An arginine, set among aspartates on a short helix, was the most distinctive residue of the site that an antibody Fv faced on a DUF3127 domain-containing protein. Every structure and outcome described here was computed, and none was measured in a laboratory.

Target sequence: MSLEMKGKLVKVLDLQSGTSKAGKQWVKQSFVIDTGGQYNSELCFNLFGQDKVDLLRDVTIGDEVTVLFNLSSREYKGNYYTSADAWKFKQSKEEKLDSFDNAFGDESPF

Starting design: VH: EVQLQQSGAELVKPGASVKLSCTASGFNFTEYSVHWVKQRPEQGLEWIGRIDLEDGRIRYDPKFQGKATITADTSSNSAYLQVSSLTSEDTAVYYCARNKKKSYIMHYWGQGTSVTVSS VL: DIQMTQTTSSLSASLGDRVTISCRASQDVYKVLNWYQQKPDGTVKLLIYYTILLQSGVPSRFSGSGSGTDYSLTISNLEQEDVATYFCQQEVQPTFTFGGGTKLEIK

Modelled complex:
């Protein structure tokens, strides 16, 4: 079950990267959307890994986006820290018209 | 190993079109993207566009829309670049490049195809 | 669209030198910046991606740095095989753009 949130992309944070002790390279990039809510209307999402970070290449600051994400929490010394990890932007592309509607005498819904 | 073999040099007349090929070996073509890059000596490298073979999506630099057409044939592991209405400004070396896995970073490059438009 | 500028088009240095090649973006690229090497025979190789990550097989004498609009490629012990033209490239927008290139020669 996917979570989603709609908002305006307002900030992109610097890409972070490095090499683990095992020699594995990692990348992370975060971004912020403004949901337009009355209180604390900005949400920061994390993108982990190259395939997730690349999702940002198709969006620009100012775009309306719908973010698909997962929530998780990590406990440390009695406190829980929640992160929102984005995995997709929902696309709102133009839909193709059904070209055979006229051929089958389709009903008008008006 | 991963290889991108590009078609041979072209000598063409102004106003004609040319279709360049880039044939992949050593990997599953449909999991990747192929980029096309133009190089004139005085202008350096220019990104033309890419085709994402997972979903068939094509992106162009606006400067090349209408001028360049990118296609692919997954059954032959080939991507193509067609450049139309050729002028002397189209004289260049054209490269294809494949991304790094799960990215759009241009990692593997073909050897380039020289196109000369002679008036 | 984002313009990438390498103001130094040609650079001459001696074997063993430390060489720095600069790249400036017309706007923030959020460290999403790559470096390529083009040898005189036309062969193009990825050197560094995402500002600092070294591509497998690239010698450790190559390194990258930068943030915001200003980025650099450094070669810490110049060798003869480093004769090439070096290009920066941004990947932050749907349209990718390259710097004009910096040709490195050895005296």
């Amino acid at each position: 079950m996917s979570l989603e949130m709609k908002g305006k992309l307002v900030k992109v944070l610097d890409l972070q990267s490095g090499t683990s002790k095992a020699g594995k390279q990692w990348v992370k990039q975060s971004f912020v959307i403004d949901t337009g809510g009355q209180y604390n209307s900005e949400l920061c999402f994390n993108l982990f890994g190259q395939d997730k970070v690349d999702l940002l290449r198709d969006v620009t600051i100012g775009d309306e986006v719908t973010v698909l994400f997962n929530l998780s929490s990590r406990e440390y010394k009695g406190n829980y820290y929640t992160s929102a990890d984005a995995w997709k932007f929902k696309q709102s592309k133009e839909e193709k018209l059904d070209s055979f509607d006229n051929a089958f005498g389709d009903e008008s819904p008006f | 190993e991963v290889q991108l073999q590009q078609s041979g040099a072209e000598l063409v007349k102004p106003g004609a079109s040319v279709k360049l090929s880039c044939t992949a070996s050593g990997f599953n073509f449909t999991e990747y993207s192929v980029h096309w890059v133009k190089q004139r000596p005085e202008q350096g490298l220019e990104w033309i566009g890419r085709i994402d073979l997972e979903d068939g999506r094509i992106r162009y630099d606006p400067k090349f829309q209408g001028k360049a057409t990118i296609t692919a044939d997954t059954s032959s592991n080939s991507a193509y670049l067609q450049v139309s209405s050729l002028t002397s400004e189209d004289t260049a070396v054209y490269y294809c490049a494949r991304n790094k896995k799960k990215s759009y970073i241009m990692h593997y490059w073909g050897q380039g195809t020289s196109v000369t438009v002679s008036s | 669209d984002i313009q990438m500028t390498q103001t130094t088009s040609s650079l001459s240095a001696s074997l063993g030198d430390r060489v720095t090649i600069s790249c400036r973006a017309s706007q923030d690229v959020y460290k999403v910046l790559n470096w390529y090497q083009q040898k005189p025979d036309g062969t193009v190789k990825l050197l560094i991606y995402y500002t600092i990550l070294l591509q497998s097989g690239v010698p450790s004498r190559f390194s990258g740095s930068g943030s915001g609009t200003d980025y650099s490629l450094t070669i810490s012990n110049l060798e003869q095989e480093d004769v090439a033209t070096y290009f920066c490239q941004q990947e932050v927008q749907p349209t990718f753009t390259f710097g004009g290139g910096t040709k490195l020669e050895i005296k």

Residues are numbered sequentially along each chain, with HC and LC marking the antibody's heavy and light chains. In the starting model, that arginine, target Arg57, formed a salt bridge with LC Glu91 and lay against HC Tyr104. Next to it, target Asp58 paired with HC Arg50 and Arg59, while the first two light-chain CDRs covered strand and loop residues between target Val12 and Val27.

## Candidate 1: LC Y49T

The framework edit LC Y49T was favored by the calculation and was carried forward. The tyrosine had hydrogen-bonded to target Gln25, whereas threonine made no lasting contact with the target, and the antibody shifted its position. A lost bond did not explain a gain, although the smaller side chain may have let the neighboring loops settle better.

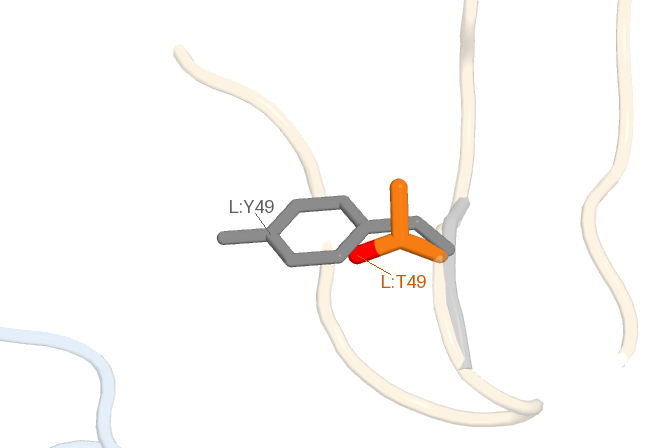
LC Y49T is shown with the old binder laid onto the new pose, the old side chain gray and the new one orange; target residues, blue in close-ups, are too distant to appear here. Throughout, dashed lines are the polar contacts of just the one model drawn; a bond that most other predictions lack is treated as absent in the text.

## Candidate 2: LC L53F

LC L53F, in CDR-L2, scored far below the best design so far. Leucine had rested against target Ser17, Gly18 and Gln25, but with phenylalanine the antibody could not be placed reliably. The rigid ring was possibly too bulky for a position so close to the target's strands.

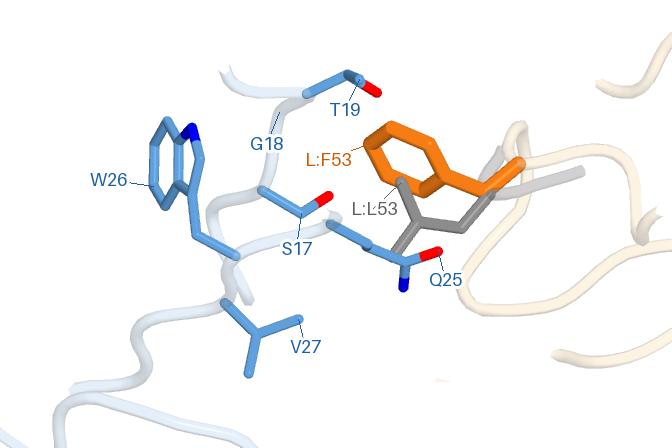
LC L53F is shown with target Ser17, Gly18, Thr19, Gln25, Trp26 and Val27.

## Candidate 3: HC N28T

The CDR-H1 edit HC N28T left the prediction about level and was not kept. Neither residue touched the target consistently. The pose moved and HC Ile58 parted from target Ala103, at no evident cost.

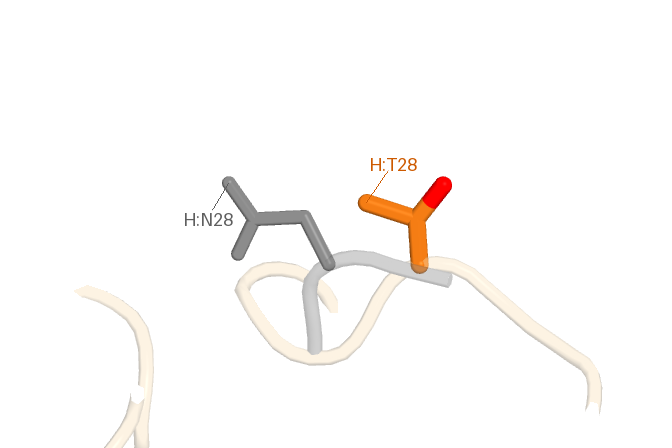
HC N28T is shown with no target residue near enough to draw.

## Candidate 4: HC I105L

With HC I105L in CDR-H3, the candidate came out behind in the prediction. Both isomers only grazed target Gln50, but elsewhere HC Ile58 lost contact with target Ala103, and LC Tyr30 with target Leu13. Isoleucine branches closer to the backbone than leucine does, so it may have helped to shape the loop.

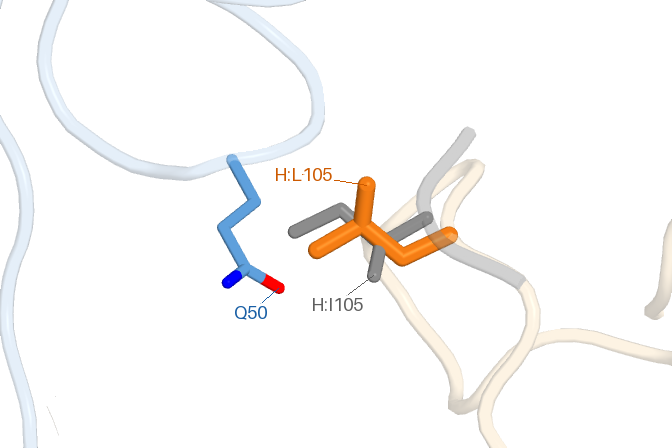
HC I105L is shown beside target Gln50.

## Candidate 5: HC H107D

HC H107D, further along CDR-H3, made little difference to predicted binding and was set aside. Neither histidine nor aspartate held a contact with the target. HC Ile58 gained packing against target Asp101, while the salt bridge from HC Arg57 to target Asp58 and the backbone hydrogen bond from HC Tyr104 to target Asp54 disappeared.

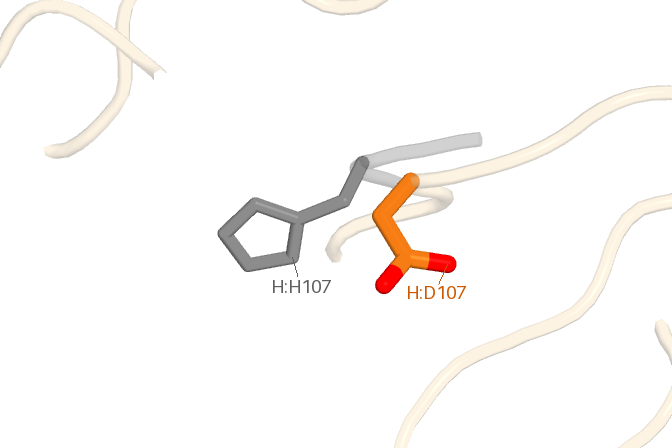
HC H107D is shown without any target residue in range.

## Candidate 6: HC S103D

The calculation disfavored HC S103D in CDR-H3. Aspartate lay against target Gln50 as serine had, but the pose shifted. HC Arg57 lost its salt bridge to target Asp58, and HC Ile58 and Lys102 drew away from target Ala103 and Asp51, respectively. Repulsion was a plausible cause, since the new carboxylate faced a helix already carrying target Asp51 and Asp54.

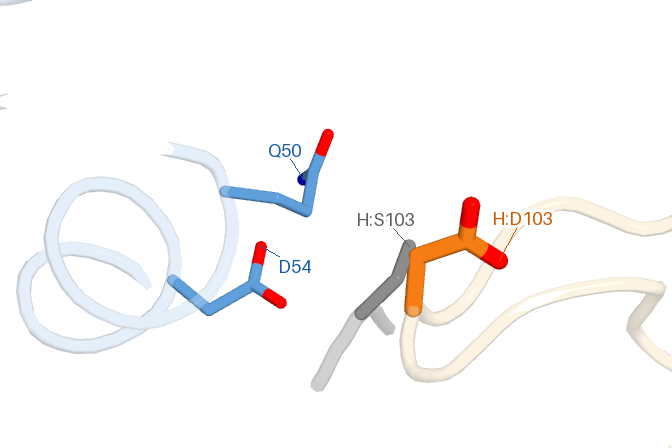
HC S103D is shown with target Gln50 and Asp54.

## Candidate 7: HC K102H

The neighboring edit, HC K102H, was predicted to diminish binding. Histidine preserved lysine's packing against target Asp51 and even added a hydrogen bond between their backbones, though HC Ile58 left target Ala103. Because histidine is mostly uncharged at neutral pH, the loss of a positive charge beside the acidic helix may have outweighed the new bond.

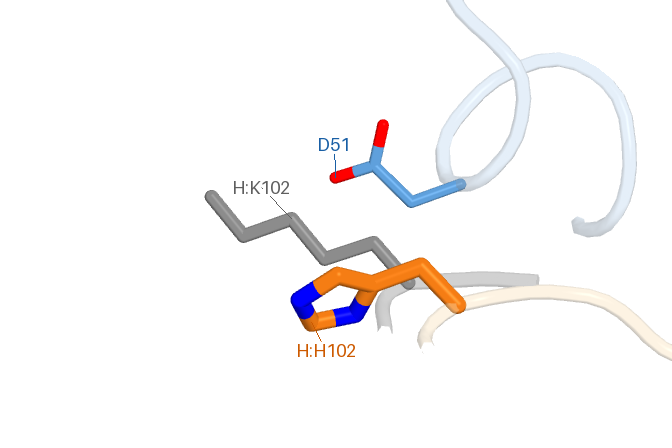
HC K102H is shown beside target Asp51.

## Candidate 8: HC S103N

HC S103N scored about the same as the best design so far, and serine stayed. Asparagine kept the contact with target Gln50 and hydrogen-bonded to it, but LC Tyr50 lost its own bond to that glutamine, and HC Lys102 no longer met target Asp51. Since asparagine is nearly the size of aspartate, the result suggested that charge had been the trouble with S103D.

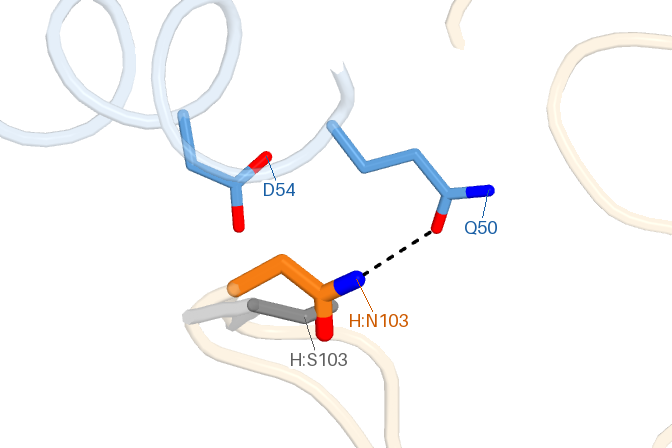
HC S103N is shown with target Gln50 and Asp54.

## Candidate 9: LC Y50M

In CDR-L2, LC Y50M was disfavored by the calculation. Tyrosine had spread across target Leu15, Val27 and Gln50, with hydrogen bonds to Gln50 and Arg57. Methionine reached only Leu15, and in the altered pose HC Ser103 lost target Gln50 and HC Ile58 lost target Ala103. A flexible thioether apparently could not replace a broad ring with a polar tip.

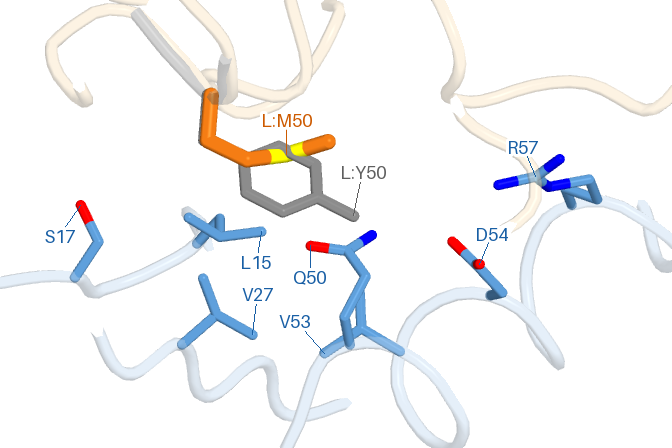
LC Y50M is shown among target residues including Leu15, Val27, Gln50 and Arg57.

## Candidate 10: LC E91I

The CDR-L3 edit LC E91I was predicted to boost binding, and it joined Y49T in the best design so far. Glutamate had formed a salt bridge with target Arg57, but had also sat near the like charge of target Asp54. Isoleucine gave up the bridge while retaining the packing and the backbone hydrogen bond to Arg57, and LC Gln93 came to rest against target Thr60.

Relief from repulsion probably counted for more than the lost ion pair. Arginine also has a hydrocarbon stem, which can make a good partner for a nonpolar side chain.

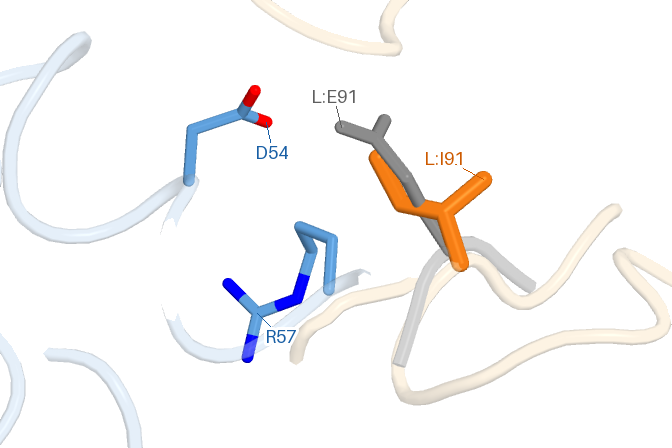
LC E91I is shown with target Asp54 and Arg57.

## Candidate 11: HC L53F

HC L53F, in CDR-H2, came out roughly even in the prediction and was not adopted. Leucine had only brushed target Phe104, whereas the new ring packed against it. That residue lay in the target's acidic, possibly flexible tail, where an extra contact may have been worth little.

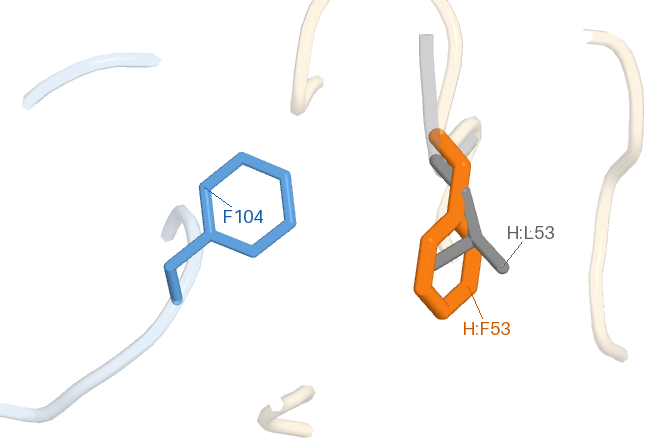
HC L53F is shown beside target Phe104.

## Candidate 12: HC G56N

The calculation was largely indifferent to HC G56N in the same loop, so glycine remained. Its faint contacts with target Phe100, Ala103 and Phe104 vanished with asparagine, as did the contact between HC Ile58 and target Ala103. Again the tail seemed to contribute little.

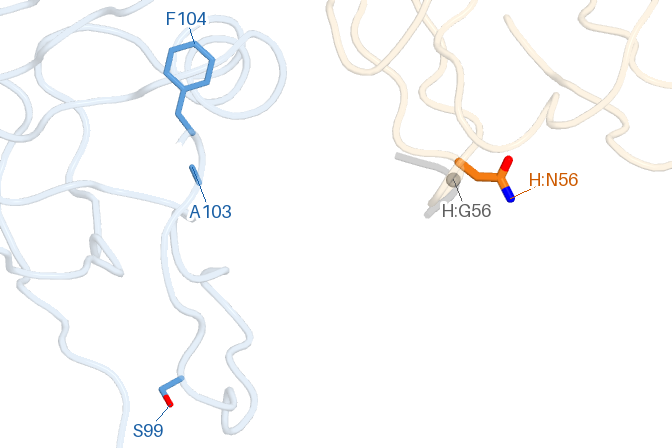
HC G56N is shown with target Ser99, Ala103 and Phe104.

## Candidate 13: HC Y104L

HC Y104L in CDR-H3 scored on a par with the best design so far and was not retained. Like tyrosine, leucine lay against target Asp54 and Arg57 and bonded to Asp54 through its backbone. As the pose adjusted, LC Tyr50 gained a hydrogen bond to target Asp54, while HC Ile58 and LC Gln93 lost target Ala103 and Thr60, respectively. The aromatic ring itself appeared dispensable here.

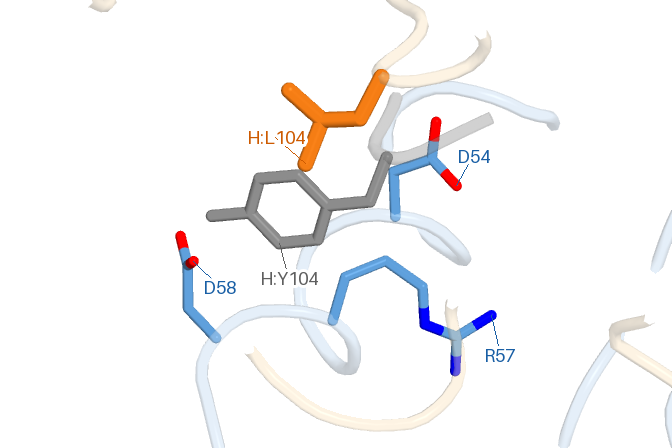
HC Y104L is shown with target Asp54, Arg57 and Asp58.

## Candidate 14: LC V92L

LC V92L, in CDR-L3, came out ahead in the prediction and was carried forward with Y49T and E91I. Both valine and leucine hydrogen-bonded to target Arg57 through the backbone. The new contact appeared next door, where LC Gln93 bonded to the backbone of target Ile61. The longer side chain may therefore have acted indirectly, by adjusting how the loop sat.

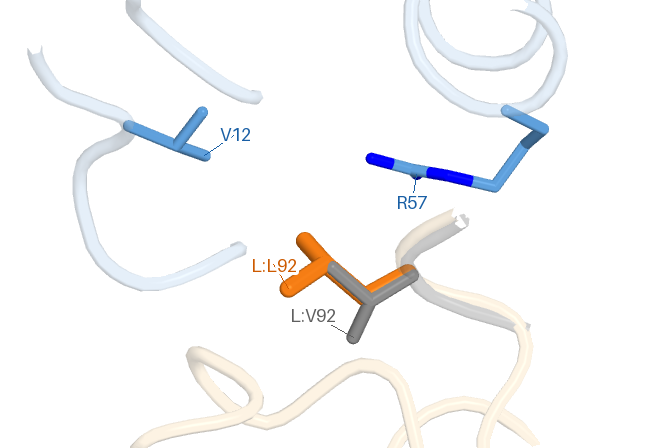
LC V92L is shown with target Val12 and Arg57.

## Candidate 15: HC S103Y

Predicted binding hardly changed with HC S103Y, and the edit was dropped. Tyrosine kept serine's contact with target Gln50 and its backbone hydrogen bond to Asp54, adding packing against target Asp51 and Asp54 in a shifted pose. The position evidently had room for a large neutral residue, but the wider contact brought no advantage.

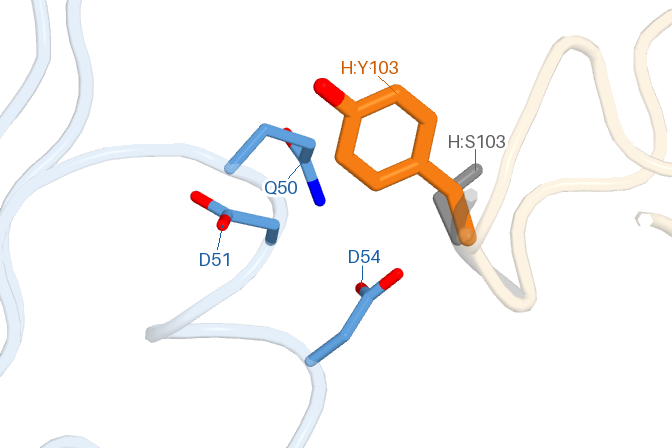
HC S103Y is shown with target Gln50, Asp51 and Asp54.

## Candidate 16: LC P94V

The CDR-L3 edit LC P94V scored below the best design so far. Proline had sat against target Asp58, whereas valine merely skimmed target Arg57 and Asp58. LC Gln93 also lost both its packing against target Thr60 and its bond to target Ile61. Proline restricts the backbone, and it had probably held its neighbor in place.

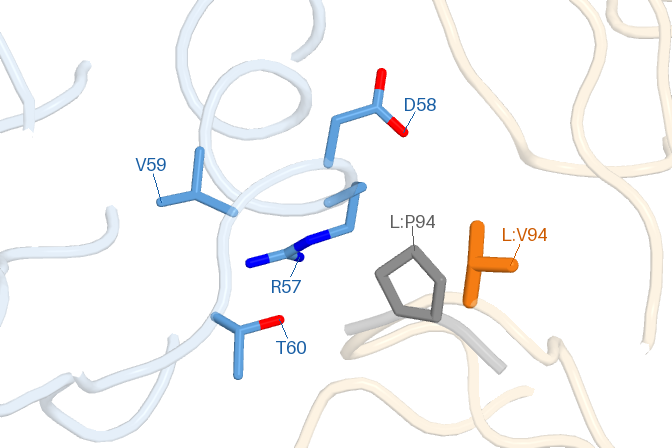
LC P94V is shown with target Arg57, Asp58, Val59 and Thr60.

## Candidate 17: HC Y104R

HC Y104R fell far behind in the prediction. Arginine kept tyrosine's backbone bond to target Asp54 and its contact with target Arg57, and added packing and a salt bridge with Asp54. However, the pose shifted, bringing HC Arg50 near the like charge of target Arg57. That target arginine lost its contact with LC Val32 and its bond to the LC Ile91 backbone. HC Arg59 also lost its bond to the backbone of target Asp58, although LC Tyr30 gained contact with target Ile61.

Since leucine had been tolerated, the likely problem was an added positive charge in a region already crowded with arginines.

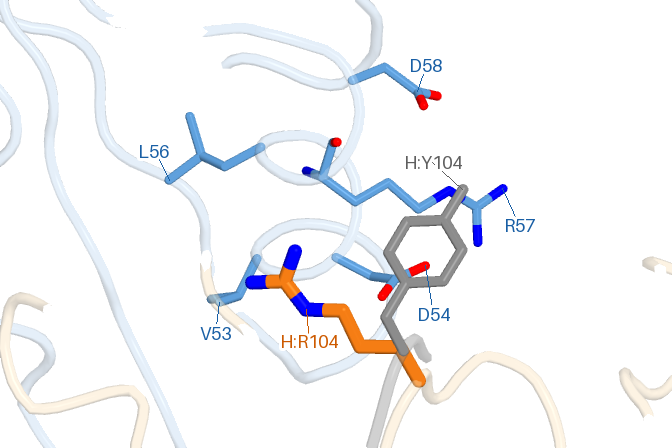
HC Y104R is shown with target Val53, Asp54, Leu56, Arg57 and Asp58.

## The resulting design

The best design overall carried LC Y49T, E91I and V92L, with the heavy chain unchanged. It scored far above the starting design, and its interface was predicted with moderate confidence.

Final design: VH: EVQLQQSGAELVKPGASVKLSCTASGFNFTEYSVHWVKQRPEQGLEWIGRIDLEDGRIRYDPKFQGKATITADTSSNSAYLQVSSLTSEDTAVYYCARNKKKSYIMHYWGQGTSVTVSS VL: DIQMTQTTSSLSASLGDRVTISCRASQDVYKVLNWYQQKPDGTVKLLITYTILLQSGVPSRFSGSGSGTDYSLTISNLEQEDVATYFCQQILQPTFTFGGGTKLEIK

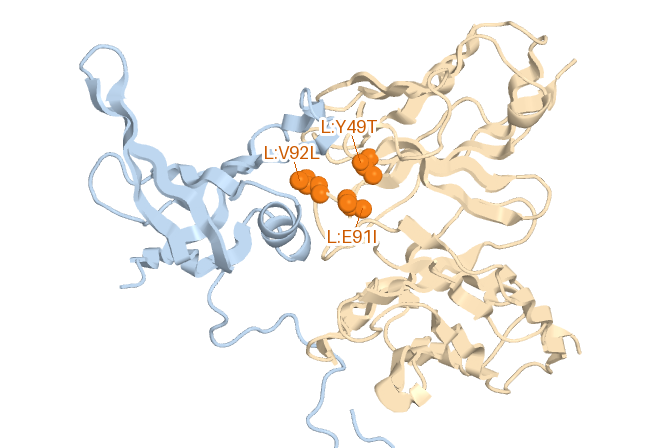
The whole final complex is shown with the target pale blue, the binder pale orange and the side chains that differ from the start as orange spheres.

The predictions favored a binder that surrounded target Arg57 with uncharged side chains and backbone hydrogen bonds. LC Val32, LC Ile91 and HC Tyr104 supplied the packing, with leucine about as good at the last position, and LC Ile91 and Leu92 supplied the bonds. LC Gln93, apparently braced by Pro94, extended the interface to target Thr60 and Ile61. Charge pairing centered on target Asp58, which met HC Arg50, Arg57 and Arg59, although no edit tested those arginines.

Along the target's strands and adjoining loop, LC Tyr30 bonded backbone to backbone with target Leu15. Here the calculation preferred tyrosine at LC 50, leucine at LC 53 and the smaller threonine at LC 49. In CDR-H3 it preferred lysine at HC 102, a neutral residue at HC 103 and isoleucine at HC 105.

The predictions argued against acidic residues at LC 91 or HC 103, near target Asp54, and against giving up the ring of LC Tyr50 or Pro94. They most strongly disfavored a bulky phenylalanine at LC 53 and an arginine at HC 104, beside target Arg57.